The target is an excisionase-family DNA binding domain-containing protein from Actinomycetes.

Target sequence: MTNPRHRTDNEQLLTPSEVATLFRVDPKTVTRWAKAGKLTSIRTLGGHRRYRESEVRSLLEGNTNHTLG

Starting nanobody, numbered sequentially along the chain: QVKLQESGGGLVQPGESLTLSCAVSVRSLRGFQMGWYRQAPGKQREMVASILILGGTNYLDSVKGRFTVSRDNTKNTVKLQMNSLKPEDTAIYYCNAARYLGGEWYDYWGQGTQVTVSS

This is the structural model for those sequences.
């Protein structure tokens, strides 16, 4: 019998450098945004910050100019 | 115009609870990162809690487990439930709305509501 596949849509996690590349800013800017509560950061076992790709890309997609009607 | 109005502040004893509310005058709260900040006399303003456009939350370490932020996009309101209040939570609390647009963050602030926890 099959165990229902509860496929968690695992958020791909990005490093600060990967986020910085996407926003075209430096990694210190990304860290500053996280400390200001504008990004959800997740700590690895080694204590390094990671960021949810879905959240990052949602911000990038909302950055486009479009008519608010 | 994005206008924010906080309410729910007051004077309480240690261990008590308060709920802060922020009414936001916008067409839609969609697209806004929302947050609560506080500033005590002589100190820098600090982020207390935020609730992001996809529902993710962030909390200041000293308030984790005691404070809960939530949003109601139907009523364009954001709330901060503050439990187990301590004298060090005394501050003016500000509601913040933030939008990332055109490569920049735009922040909008309320006028603040005083929370005082007696020592």
């Amino acid at each position: 019998m099959t165990n229902p596949r509860h496929r968690t849509d695992n958020e791909q996690l990005l490093t600060p450098s990967e986020v910085a590349t996407l926003f075209r800013v430096d990694p210190k800017t990304v860290t500053r945004w996280a400390k200001a509560g504008k990004l959800t950061s997740i700590r690895t076992l080694g204590g390094h910050r990671r960021y949810r790709e879905s959240e990052v890309r949602s911000l990038l997609e909302g950055n486009t100019n479009h008519t608010l009607g | 115009q994005v206008k924010l109005q906080e309410s729910g502040g007051g004077l309480v004893q240690p261990g008590e609870s308060l709920t802060l509310s922020c009414a936001v005058s916008v067409r839609s709260l969609r697209g806004f990162q929302m947050g609560w900040y506080r500033q005590a006399p002589g100190k820098q303003r600090e982020m207390v809690a935020s609730i992001l456009i996809l529902g993710g939350t962030n909390y200041l370490d000293s308030v984790k487990g005691r404070f809960t932020v939530s949003r109601d996009n139907t009523k364009n309101t954001v709330k901060l439930q503050m439990n187990s209040l301590k004298p060090e939570d005394t501050a003016i609390y500000y509601c913040n709305a933030a939008r990332y647009l055109g490569g920049e963050w735009y922040d909008y602030w309320g006028q603040g509501t005083q929370v005082t926890v007696s020592s």

Every structure and binding effect described here is a computational prediction, not a measurement.

## Mutant 1: R27F+Y100N+W105K

What happens when R27F in the binder's CDR1 joins Y100N+W105K in CDR3? Predicted affinity falls, and the starting design remains the current lead.

R27 has no steady partner, but Y100 rests against target F23, W33 and N63, and W105 against target W33, K38 and L59. The mutant cannot be placed reliably on the target, probably because two aromatic rings covering a largely hydrophobic patch give way to polar side chains.

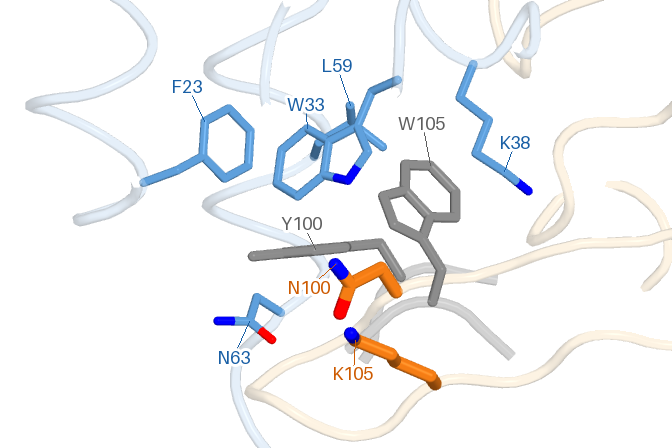
Y100N+W105K is laid onto the starting design's pose, with old side chains in gray, new ones in orange and target F23, W33, K38, L59 and N63 in blue. The close-ups each come from a single predicted structure, whose polar contacts are dashed; a bond that most other predictions lack is treated as absent in the text.

## Mutant 2: N58K+Y100F+W105A

How does N58K in CDR2 fare alongside Y100F+W105A? This mutant is expected to be a weaker binder and is set aside.

In the lead, N58 hydrogen-bonds to the backbone of target G37. The mutant has no dependable binding geometry. Phenylalanine preserves the ring of Y100, whereas alanine removes nearly all of W105, making W105A a plausible cause, though the three substitutions are not tested separately.

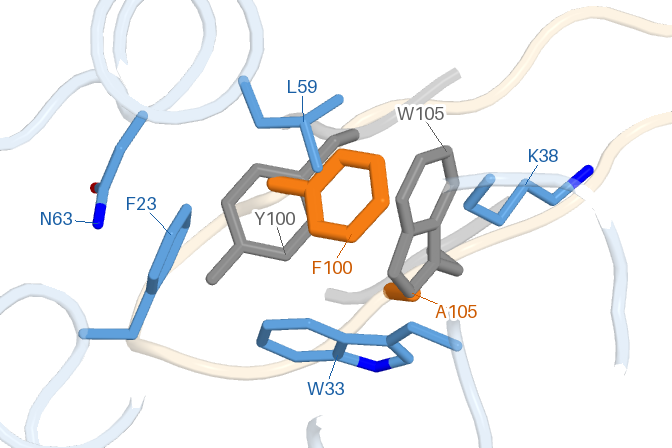
Y100F+W105A is shown with target F23, W33, K38, L59 and N63.

## Mutant 3: L101Y

What does an aromatic ring do in CDR3, through L101Y? Predicted affinity stays about the same, so the lead keeps leucine.

L101 only grazes target N63, and tyrosine does likewise. The larger side chain apparently finds no useful new surface.

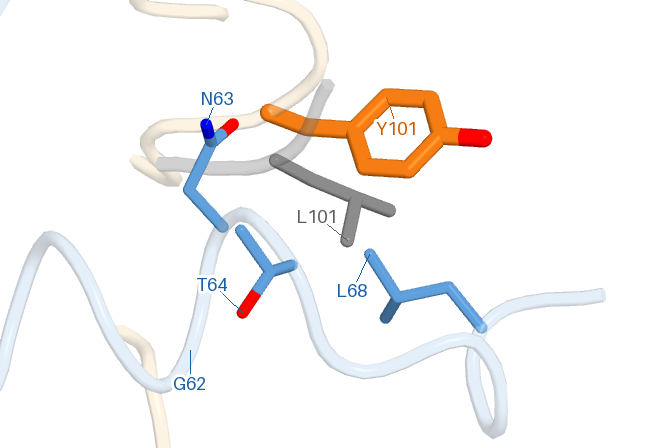
L101Y appears beside target G62, N63, T64 and L68.

## Mutant 4: L52V

What comes of shortening a CDR2 side chain with L52V? The predicted effect is positive, and this mutant becomes the current lead.

L52 lies against target K38, L39 and T40, while valine keeps L39 and reaches target E55. The smaller hydrophobic group may let the loop settle differently, although the contacts alone do not show why this is preferred.

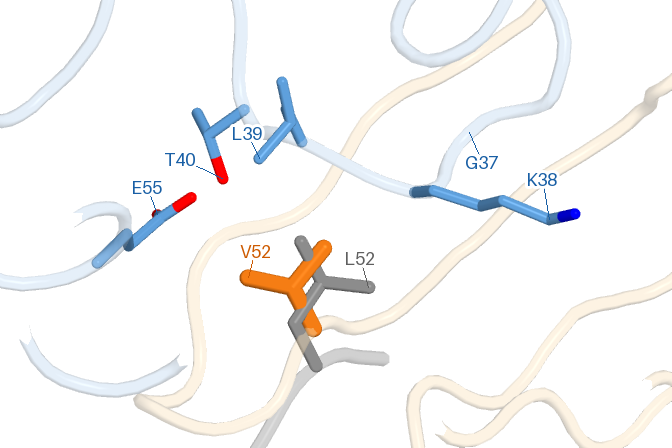
L52V is drawn with target G37, K38, L39, T40 and E55.

## Mutant 5: N58R

How does the lead respond to N58R, a long, positively charged side chain in CDR2? Predicted affinity falls sharply, and asparagine stays.

In the current lead, N58 hydrogen-bonds to the backbone of target L39 and S41. With arginine, no convincing complex emerges. A short amide can both donate and accept hydrogen bonds close to a backbone, and arginine is probably too long to take its place.

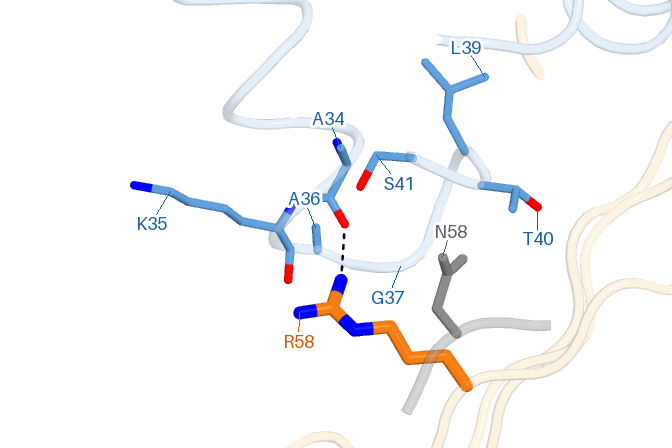
N58R is shown near target G37, L39, T40 and S41.

## Mutant 6: A98L+G103S

What if two small CDR3 residues grow, through A98L+G103S? The pair is expected to reduce affinity greatly and is dropped.

A98 just brushes target K38, and the backbone of G103 hydrogen-bonds to target N63. The mutant's position on the target is uncertain. Leucine may crowd its surroundings, or serine may disfavor a loop shape that glycine adopts easily.

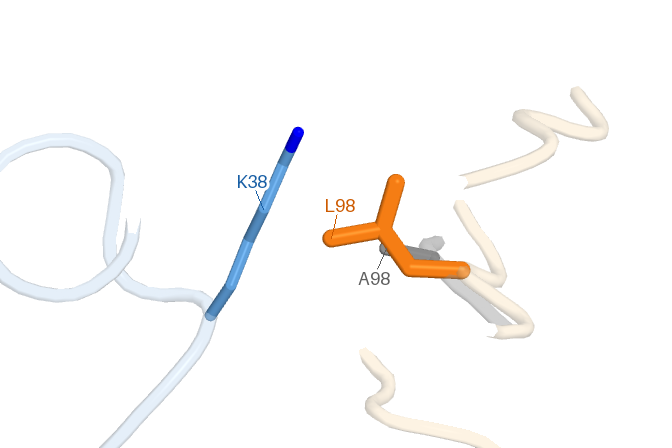
A98L is pictured next to target K38.

## Mutant 7: G31Y+Q33N

Where does G31Y+Q33N in CDR1 take the design? Predicted affinity rises, and both substitutions join L52V in the current lead.

G31 has no lasting contact, whereas Y31 hydrogen-bonds to target E61 and N65 and lies against them, G62 and L68. Q33 only skims target K38 and L59 in the previous lead, while the shorter N33 hydrogen-bonds to the K38 backbone. Elsewhere, binder R30 gains a salt bridge to target E61, binder N58 packs against target G37 and bonds to its backbone, and binder V52 loses target L39.

Tyrosine's ring and hydroxyl seem well suited to this partly polar surface, but neither substitution can take the credit alone.

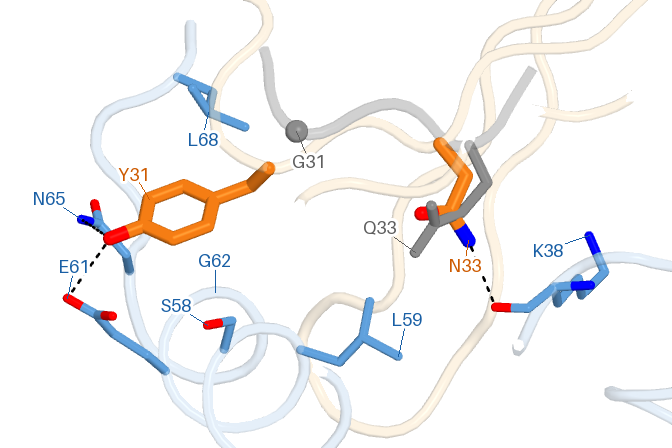
G31Y+Q33N is shown with target K38, E61, G62, N65 and L68.

## Mutant 8: L101Y

With CDR1 changed, what does L101Y do now? The predicted effect is again about neutral, and the lead is unchanged.

L101 now contacts target N63 and H66. Tyrosine keeps both and adds target N65, but binder Y31 loses its hydrogen bond to target E61. The gain and the loss may cancel.

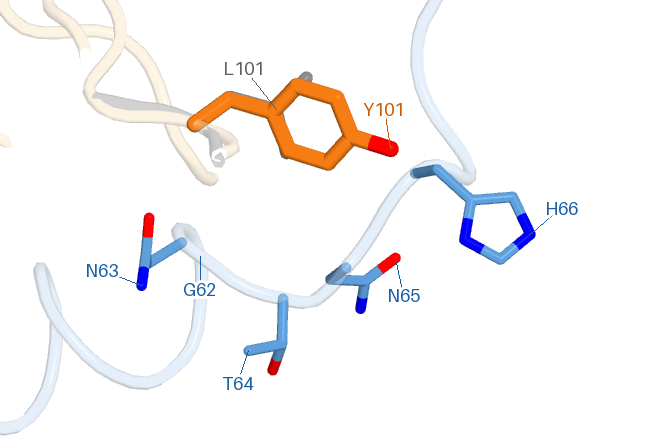
L101Y is drawn beside target N63, N65 and H66.

## Mutant 9: V52L+L54M+G56E

What follows from reworking CDR2 with V52L+L54M+G56E? The combination is expected to enhance affinity, and it becomes the current lead.

V52 contacts target T40 and E55, while the restored leucine sits on target L39. M54 keeps its predecessor's contact with target S54 and exchanges S58 for E55. G56 hardly reaches target T40 and E55, whereas E56 packs against T40. Binder R27 also gains a backbone-to-backbone hydrogen bond with target L68, although binder S50 and N58 lose their hold on target G37.

The longer side chains may fit this surface better as a group. Since valine is favored over leucine in mutant 4, the preference at position 52 may depend on its neighbors, or the other substitutions may outweigh a cost.

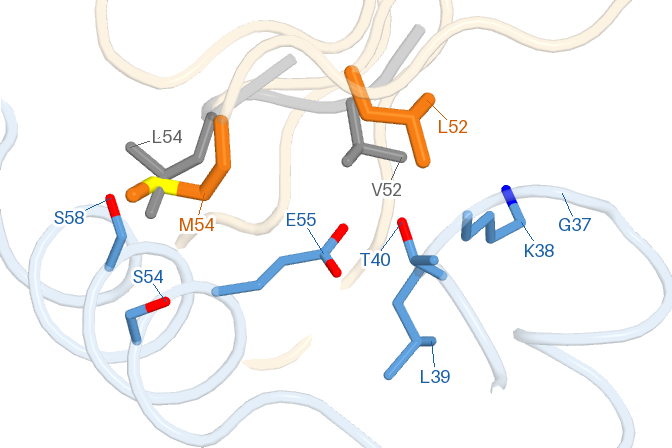
V52L+L54M appears with target L39, T40, S54, E55 and S58.

## Mutant 10: L52N+Y100D+G103N

How do the polar substitutions L52N+Y100D+G103N work out across CDR2 and CDR3? Their predicted effect is strongly negative, so none is kept.

In the lead, L52 touches target L39, Y100 covers target F23, W33 and N63, and the G103 backbone bonds to N63. The mutant finds no reliable placement. Putting aspartate against hydrophobic residues is probably costly, and either asparagine could add to the damage.

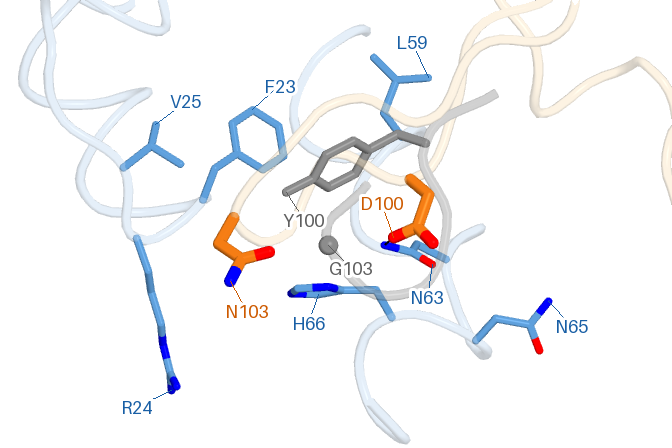
Y100D+G103N is shown with target F23, L59, N63, N65 and H66.

## Mutant 11: R30T+Y31R+N33D

What does rearranging CDR1's charges with R30T+Y31R+N33D bring? The mutant is expected to be a far weaker binder, and the lead stands.

No trustworthy structure results, but the lead's contacts suggest why. Threonine cannot reproduce the R30 salt bridge to target E61, and arginine lacks the Y31 ring that covers target E61, G62, N65 and L68. Aspartate also lacks the amide of N33, which bonds to the target's K38 backbone.

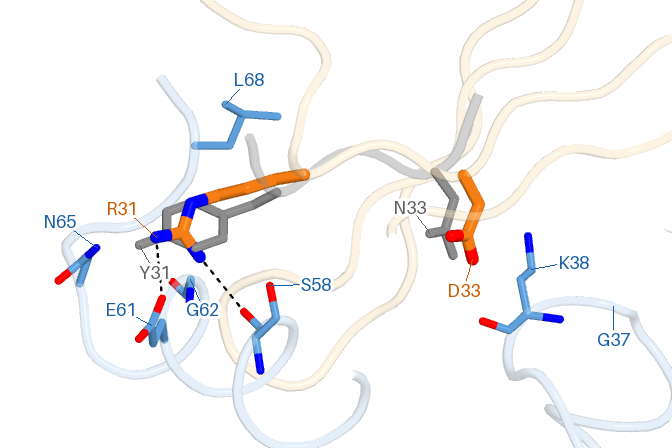
Y31R+N33D is drawn among target K38, E61, G62, N65 and L68.

## Mutant 12: S28F+L52I+Y100P

What about one substitution in each CDR, S28F+L52I+Y100P? Predicted affinity falls steeply, and the mutant is discarded.

S28 scarcely meets target L68, L52 rests on target L39, and Y100 on target F23, W33 and N63. The new contacts cannot be assigned with confidence. Proline is the likeliest cause, since it removes the aromatic ring and constrains the CDR3 backbone, but its effect is not isolated.

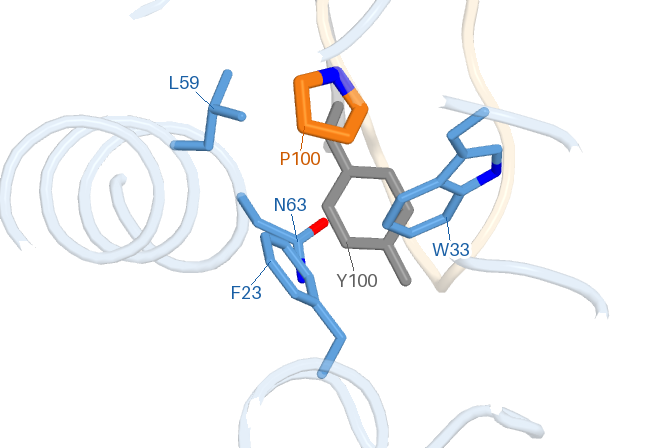
Y100P is pictured with target F23, W33, L59 and N63.

## Mutant 13: Y31W+L101T+W105Q

How does Y31W in CDR1 combine with L101T+W105Q in CDR3? Together they are expected to reduce affinity substantially, leaving the lead as it is.

The mutant has no well-defined binding mode. Tryptophan is bulkier than Y31 and may not reproduce its hydrogen bonds to target E61 and N65. Threonine offers target H66 less surface than L101 does, and glutamine probably cannot replace the broad W105 ring against target W33, K38 and L59.

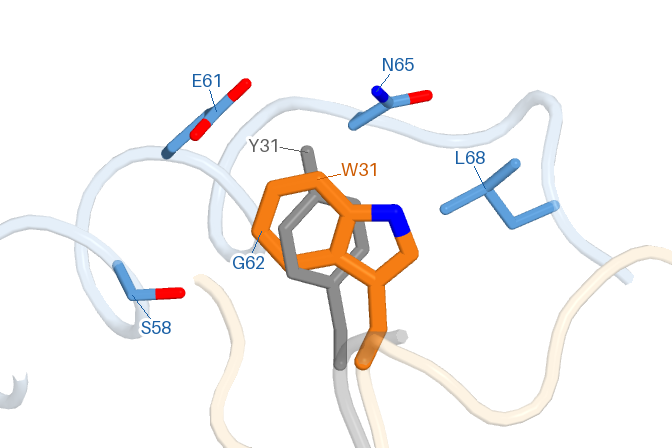
Y31W is laid onto the lead's pose beside target S58, E61, G62, N65 and L68.

## Mutant 14: S28Y+Y31R+N33E

What is the effect of S28Y+Y31R+N33E, all in CDR1? A much weaker binder is expected, and nothing carries forward.

S28 makes only glancing contact with target L68, but Y31 bonds to target E61 and N65, and N33 to the target's K38 backbone. The mutant's complex is too uncertain to interpret. Like mutant 11, it has arginine at 31 and an acid at 33, which suggests that this charged pair suits the site poorly.

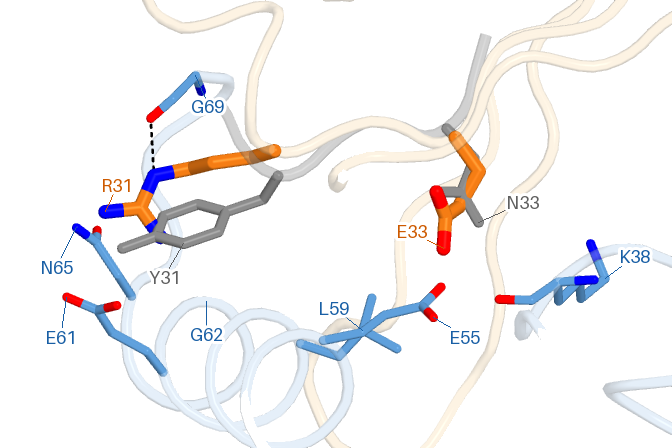
Y31R+N33E is shown near target K38, E55, L59, E61, G62 and N65.

## Mutant 15: Y100S

What happens when Y100S keeps a hydroxyl in CDR3 but removes the ring? The predicted effect is large and negative, so tyrosine stays.

Serine hydrogen-bonds to target N63, but tyrosine's packing against target F23, W33 and N63 is gone. This single substitution isolates the importance of position 100, where a hydrogen bond apparently cannot make up for the lost hydrophobic contact.

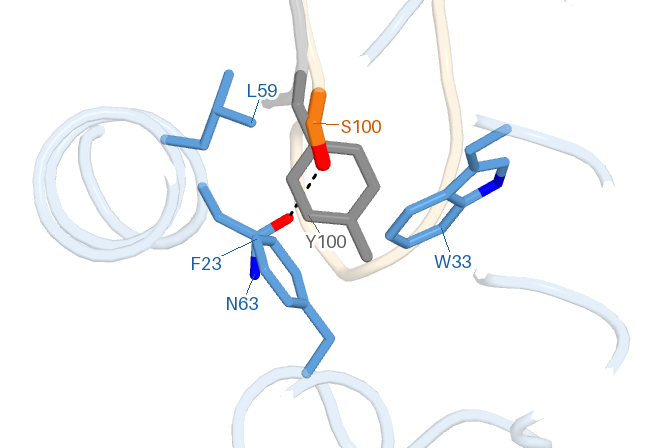
Y100S appears beside target F23, W33, L59 and N63.

## Mutant 16: I53Y+W105I

What if CDR2 gains an aromatic residue and CDR3 an aliphatic one, through I53Y+W105I? Predicted affinity falls a long way, and both are left behind.

I53 lies against target S58 and L59, and W105 against target W33, K38 and L59, so both substitutions alter the packing around L59. No clear arrangement is found for the mutant. Tyrosine may be too large for the first site, or isoleucine too small for the second.

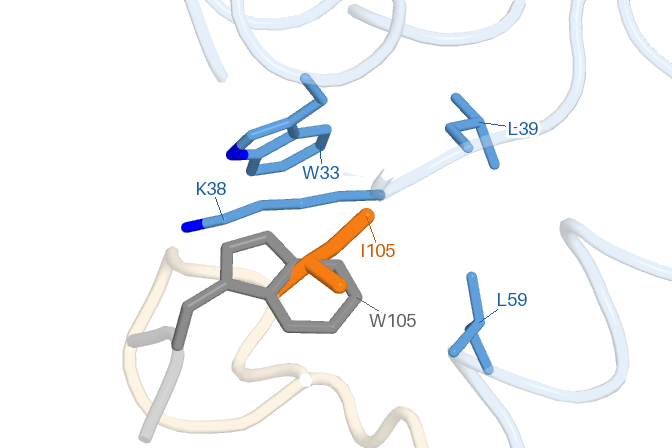
W105I is drawn with target W33, K38, L39 and L59.

## Mutant 17: R27Q

What does removing a CDR1 charge with R27Q do? Predicted affinity is essentially unchanged, and the lead retains arginine.

Both residues pack against target L68, although the mutant lacks the backbone-to-backbone hydrogen bond to it. Neither that bond nor the positive charge appears to matter much.

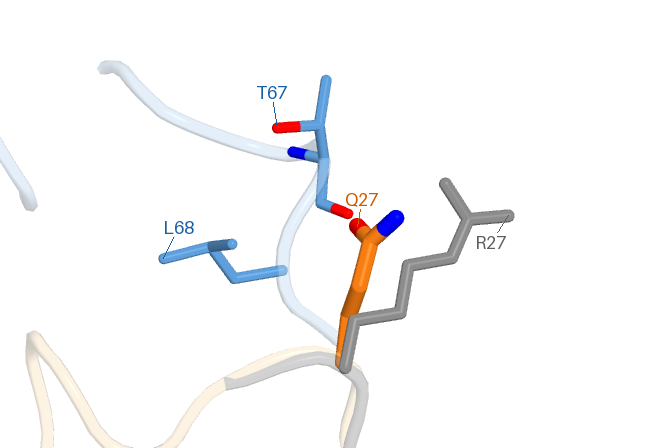
R27Q is shown next to target T67 and L68.

## What this target wants from a binder

The best design overall is mutant 9, which differs from the start by G31Y+Q33N+L54M+G56E, with position 52 back at leucine. It is expected to be a far stronger binder than the starting nanobody, and its interface is modelled with confidence.

Final sequence: QVKLQESGGGLVQPGESLTLSCAVSVRSLRYFNMGWYRQAPGKQREMVASILIMGETNYLDSVKGRFTVSRDNTKNTVKLQMNSLKPEDTAIYYCNAARYLGGEWYDYWGQGTQVTVSS

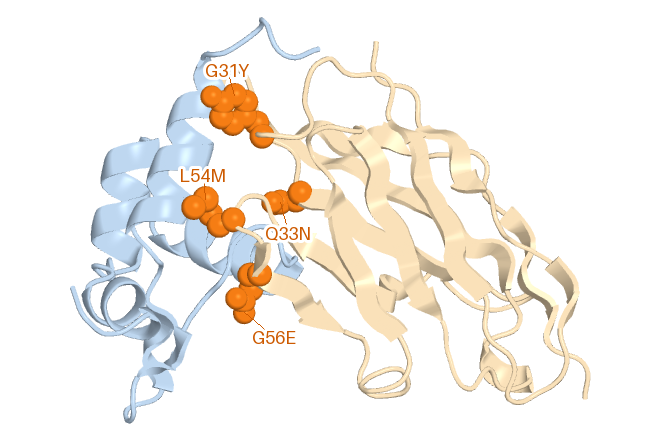
The whole final complex shows the target in pale blue and the binder in pale orange, with the G31Y+Q33N+L54M+G56E side chains as orange spheres.

The predictions favor large aromatic residues at binder positions 100 and 105, covering target F23, W33 and L59. The evidence is direct for Y100, while W105 is only ever changed in combination. Around them, the backbones of binder G102 and G103 bond to target N63, and binder D107 forms a salt bridge with target K38.

In CDR1, they favor tyrosine at 31 facing target E61 and N65, together with a short neutral amide at 33 for the target's K38 backbone and arginine at 30 to pair with target E61. In CDR2, they favor hydrophobic L52, I53 and M54 against target L39 and the helix spanning S54 to L59, with binder E56 on target T40.

The predictions argue against a small residue at 100 and arginine at 58. They also disfavor combinations that remove the ring at 105, put charges at 31 and 33, or enlarge A98 and G103. Positions 27 and 101 tolerate glutamine and tyrosine respectively, with no predicted gain.